Mutations in a helical minibinder against flavodoxin

This site asks a binder to cover exposed aromatic and aliphatic side chains while accommodating the backbone polar groups and charges around them. It belongs to a flavodoxin from the Terrabacteria group, and the sequence may represent one domain of that protein. All structures and changes in binding described here come from computation rather than measurement.

Target sequence: MNAIIVHSLSKHKRSLTIAKAFEGDVFEIKPAKTPPKWYPFQLLLYGFLTVSNKEVAYQPLDIDFKKYDHIILISPVWAGRVNAFMRTFLKEHVFHDKNVTIIGSCDGGYKHYFESFKGLIDGCNTIVDKQIYVKGVKQ

Starting binder, 93 residues: MEKLKEAREARKKIMAEFEQMLKEFKKVDEEFNKIDDFLEELKKIYNNEEKAKLAEKIQKRMDKADEIILELIDIFYRVHDWLEEIIERLERQ

The binder meets the target with two helices. Every mutation is in the binder, and each design is built on, and compared with, the best design so far, initially the starting sequence.

Design 1 combines L22F and Y77H. Leu22, in helix 1, rests against target Phe41, Leu44, Leu45 and Phe48. Tyr77, in helix 2, hydrogen bonds to the target backbone at Leu44 and Phe48 and touches Gly47, Val51 and Ala79. Predicted affinity falls, and no reliable binding geometry emerges. Phenylalanine may crowd its neighbors, or histidine may cover the nonpolar surface poorly.

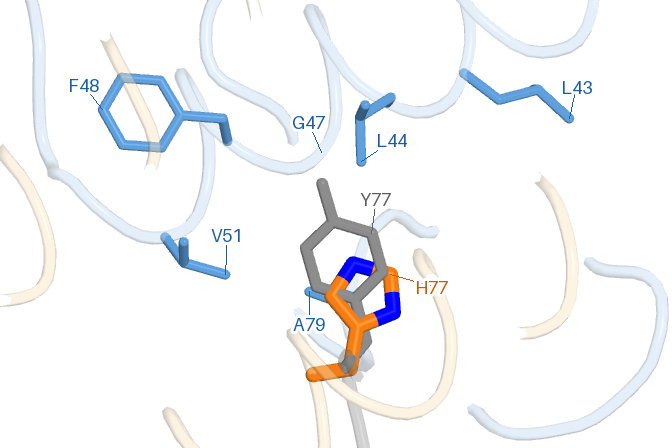
Y77H near target Leu44, Gly47, Phe48 and Val51, with the old side chain gray, the new one orange and target residues blue. In every panel, a dashed line is a polar contact in that particular model; the text goes by what most predictions agree on, which may be fewer bonds.

Design 2 pairs M15V, at a helix 1 residue touching target Phe48 and Ser52, with D66L, at a helix 2 residue that hydrogen bonds to target Trp38 and touches Pro40. The modelled interaction gets weaker and the binder's placement becomes uncertain. Valine has less reach than methionine, and leucine's side chain cannot hydrogen bond; either could matter.

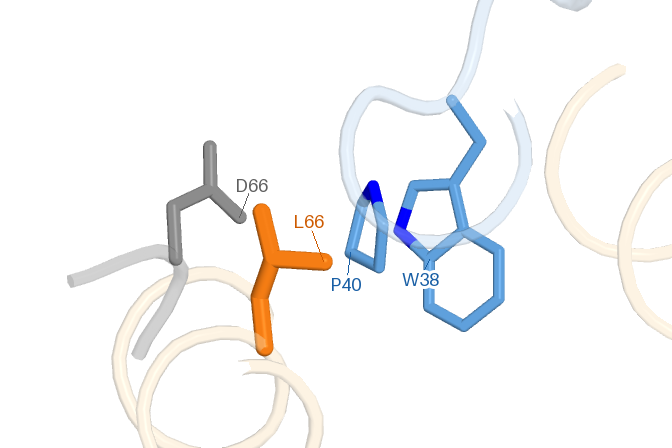
D66L beside target Trp38 and Pro40.

In design 3, L22E alters the leucine in the target's hydrophobic patch, and I69G replaces a helix 2 contact with target Trp38 and Pro40. Predicted affinity drops, with no dependable pose. Burying a carboxylate is probably costly, while glycine removes a side chain and tends to loosen helices.

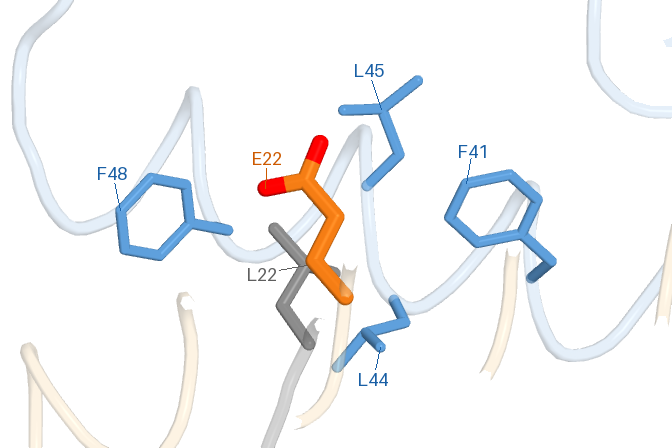
L22E among target Phe41, Leu44, Leu45 and Phe48.

Design 4 introduces K26A, where the helix 1 lysine lies against target Phe41, and Y77R, at the tyrosine bonded to the target backbone. The modelled interaction weakens and the complex is poorly defined. Alanine may leave Phe41 exposed, and arginine brings charge to a largely nonpolar surface.

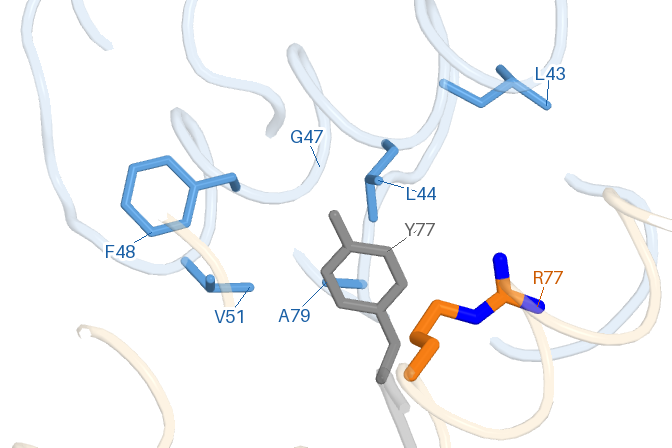
Y77R near target Leu44, Gly47, Phe48 and Val51.

Design 5 carries L22R, I73A and E84G. Leu22 and Ile73 both touch target Leu44, Ile73 also meets Pro40, and Glu84 has no steady partner. Predicted affinity is lower, and the binder cannot be placed with confidence. Buried charge, lost packing and a more flexible helix 2 are all plausible causes.

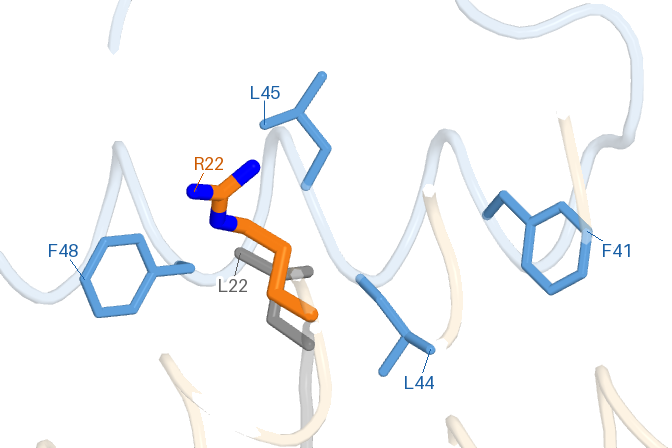
L22R among target Phe41, Leu44, Leu45 and Phe48.

Design 6 changes helix 1 with E19A, L22P and D29E. Glu19 and Leu22 both contact target Phe48, and Asp29 lies against target Trp38 and Phe41. The result is a weaker modelled interaction without a trustworthy pose. Proline, which disrupts helical hydrogen bonding, is a likely but unisolated cause.

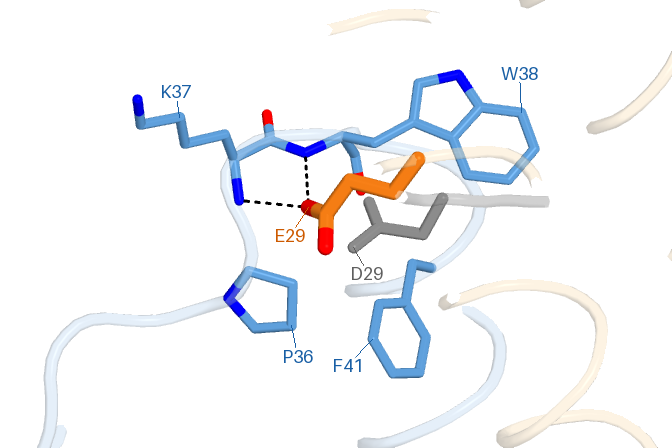
D29E near target Trp38 and Phe41.

Design 7 swaps acids with E19D and D66E, at the contact with target Phe48 and the hydrogen bond to target Trp38, respectively. Predicted affinity falls, again leaving the geometry unresolved. Because charge is conserved, side-chain length may matter at one or both positions.

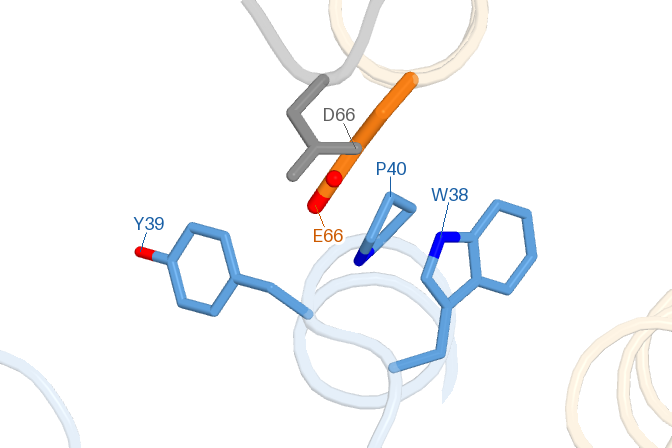
D66E beside target Trp38, Tyr39 and Pro40.

Design 8 combines L22F, K26M and I73V. Leu22 and Lys26 share target Phe41, while Ile73 covers target Pro40 and Leu44. The modelled interaction gets weaker, and no convincing arrangement is found. All the replacements are nonpolar, suggesting that shape matters as well as hydrophobicity. None of the mutations so far is retained.

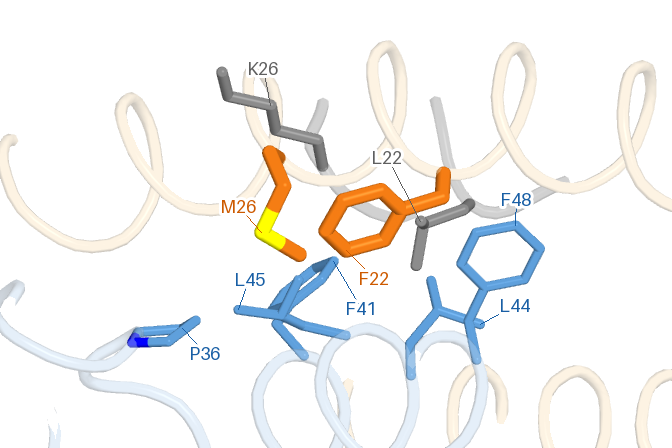
L22F and K26M near target Phe41, Leu44, Leu45 and Phe48.

Design 9 brings together E19I, D29N and H80F, at residues touching target Phe48, the Trp38 and Phe41 pair, and Val51, respectively. Predicted affinity rises, and this becomes the best design so far. Ile19 and Phe80 keep those partners, and Asn29 adds a hydrogen bond to the Trp38 backbone. Binder Phe25 gains contact with Trp38, while Leu22 loses Phe41. The new bond and better matching of nonpolar surfaces may both help, but their contributions cannot be separated.

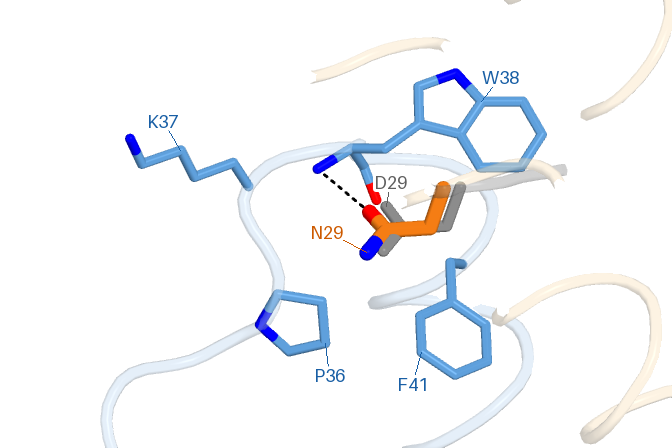
D29N near target Lys37, Trp38 and Phe41.

Design 10 tests F32V, at a helix 1 contact with target Trp38, and E85Y, at a helix 2 glutamate now forming a salt bridge with target Lys111. Predicted affinity is essentially unchanged, and neither mutation is kept. Val32 still reaches Trp38, whereas Tyr85 finds no steady partner. Unless the effects cancel, neither the ring nor the salt bridge appears essential.

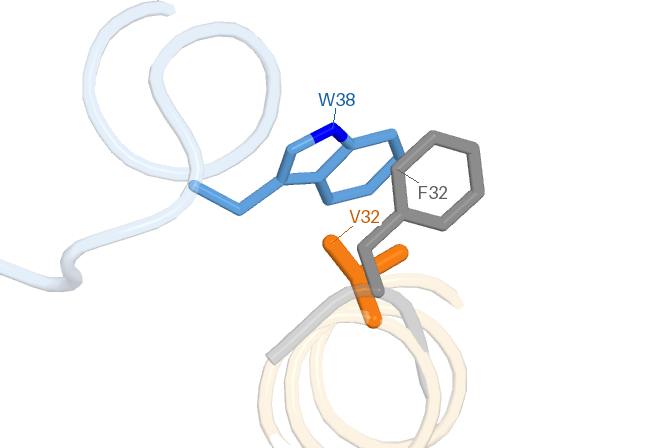
F32V beside target Trp38.

Design 11 combines I19P, at the isoleucine against target Phe48, with E85Y, at the partner of target Lys111. The modelled interaction gets much weaker, and the pose becomes unreliable. Since E85Y was tolerated in design 10, proline distorting helix 1 is the likelier cause.

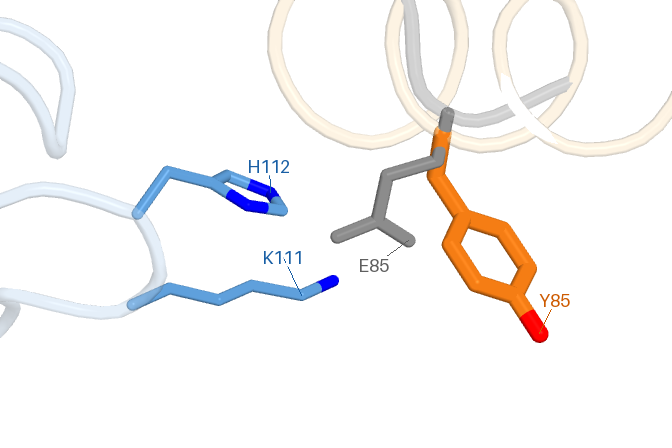
E85Y near target Lys111 and His112.

Design 12 makes I19L and N33E in helix 1, where the existing residues touch target Phe48 and Lys37, respectively. Predicted affinity falls, so both are discarded. Leu19 still meets Phe48, but Glu33 only grazes Lys37 despite its opposite charge. Binder Met21 and Tyr77 lose packing against target Leu44, while Phe18 gains target Val51 and Leu22 regains Phe41. This shift may be unfavorable, though the contacts do not single out either mutation.

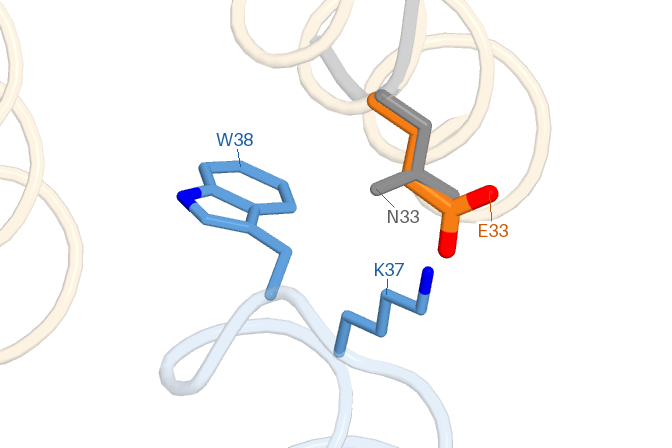
N33E near target Lys37 and Trp38.

Design 13 makes only D66S, at the aspartate that hydrogen bonds to target Trp38 and touches Pro40. The modelled interaction gets stronger, and the mutation is carried forward. Ser66 preserves both contacts, although binder Tyr77 loses target Val51. A small, neutral hydroxyl probably supplies the bond at a lower cost of shedding water. That would fit the earlier designs with nonpolar leucine and longer, charged glutamate here, though both carried another mutation.

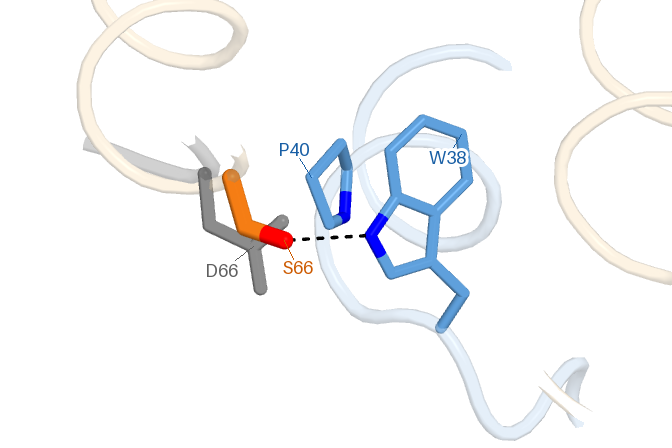
D66S beside target Trp38 and Pro40.

Design 14 pairs L70T and Y77F in helix 2. Leu70 lies against target Tyr39 and Pro40; Tyr77 touches target Leu44 and Gly47 and retains its backbone hydrogen bonds. Predicted affinity rises, making this the best design so far. Thr70 only brushes Tyr39, Pro40 and Leu43, while Phe77 gives up the hydrogen bonds and contacts Leu44, Gly47 and Val51. A nonpolar ring may matter more here than hydrogen bonding, consistent with the histidine and arginine designs, but L70T could share the credit.

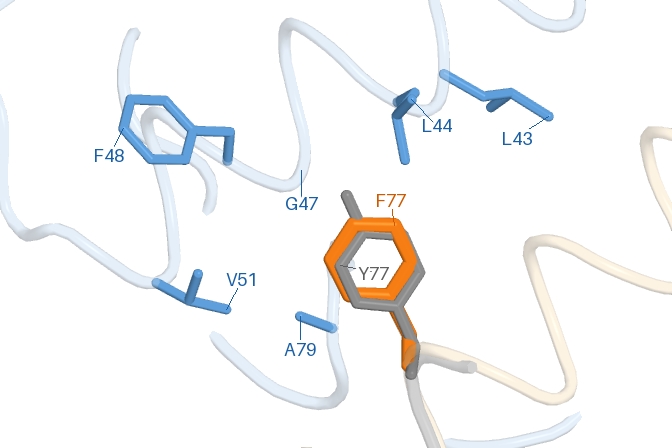
Y77F near target Leu44, Gly47, Phe48 and Val51.

In design 15, L22I changes the residue now touching target Leu44, Leu45 and Phe48, and F32W changes the ring against target Trp38. The modelled interaction stays about the same, and neither is adopted. Ile22 trades Leu45 for Phe41, and Trp32 keeps the Trp38 contact. Position 22 seems to accept another aliphatic side chain of the same size.

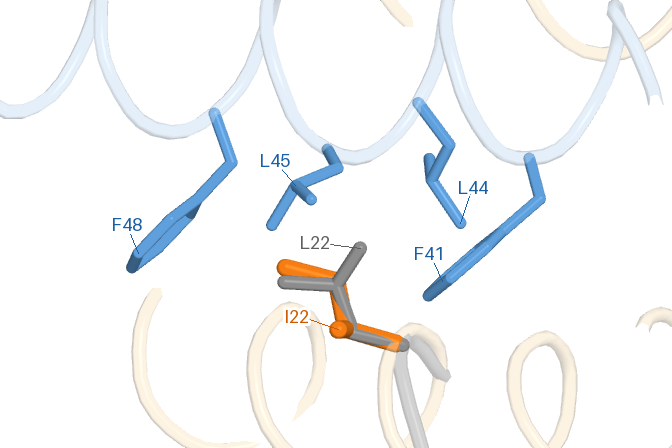
L22I among target Phe41, Leu44, Leu45 and Phe48.

Design 16 combines F18M, at a helix 1 residue touching target Leu44 and Phe48, with F32Y, beside target Trp38. The modelled interaction strengthens, and both are retained. Met18 contacts Phe48 and Val51, and Tyr32 stays on Trp38. Binder Leu22 regains target Phe41, binder Phe25 reaches target Pro40, and binder Asp37 forms a salt bridge with target Lys37. Flexible methionine may let helix 1 settle more closely, although neither mutation is tested alone.

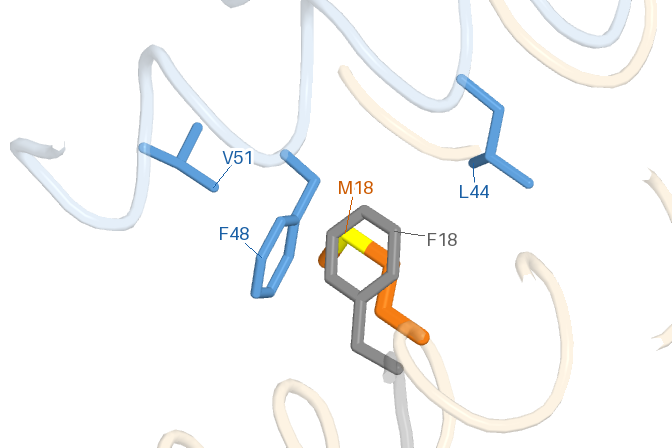
F18M near target Leu44, Phe48 and Val51.

Design 17 makes E71A, at a helix 2 residue without a steady target contact. Predicted affinity holds level, and the mutation is not kept. Ala71 likewise has no partner, which probably explains the result. Elsewhere, binder Ile73 gains target Leu43, while binder Met18 and Glu85 lose packing against target Val51 and Lys111, respectively.

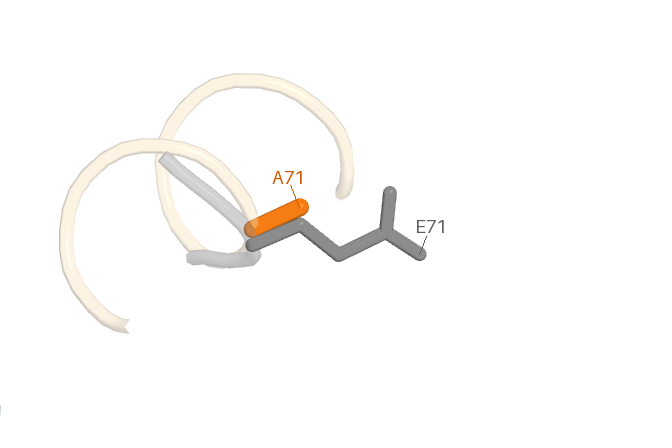
E71A, with no target residue close enough to be drawn.

The best design overall is design 16, carrying F18M, E19I, D29N, F32Y, D66S, L70T, Y77F and H80F. Its interface is confidently modelled, and its predicted affinity is far above that of the starting binder.

Final binder: MEKLKEAREARKKIMAEMIQMLKEFKKVNEEYNKIDDFLEELKKIYNNEEKAKLAEKIQKRMDKASEIITELIDIFFRVFDWLEEIIERLERQ

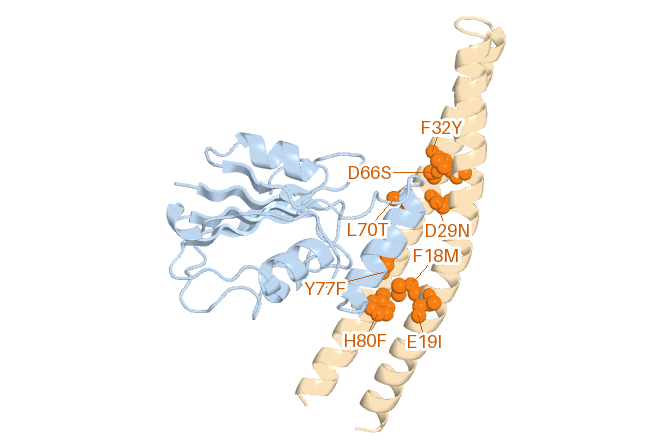
The final complex, with the target pale blue, the binder pale orange and side chains that differ from the start as orange spheres.

For this target, the predictions favor nonpolar coverage of the helical surface from Pro40 to Val51. On the binder, that means methionine at 15 and 18, isoleucine at 19, 69 and 73, leucine or isoleucine at 22, and phenylalanine at 25, 77 and 80. Target Trp38 appears to suit small, neutral hydrogen-bonding partners, Asn29 and Ser66, with a tolerant packing position at 32. Only Ser66 is supported by a mutation made alone.

At the rim, binder Asp36 and Asp37 pair with target Lys37, Asp81 with target Arg81, and Glu85 with target Lys111, although that last bridge seems dispensable. With the caveat that most mutations came in combination, the predictions argue against proline within helix 1, charge or an aromatic ring at 22, polar replacements at 77, leucine or glutamate at 66, and smaller side chains at 69 and 73.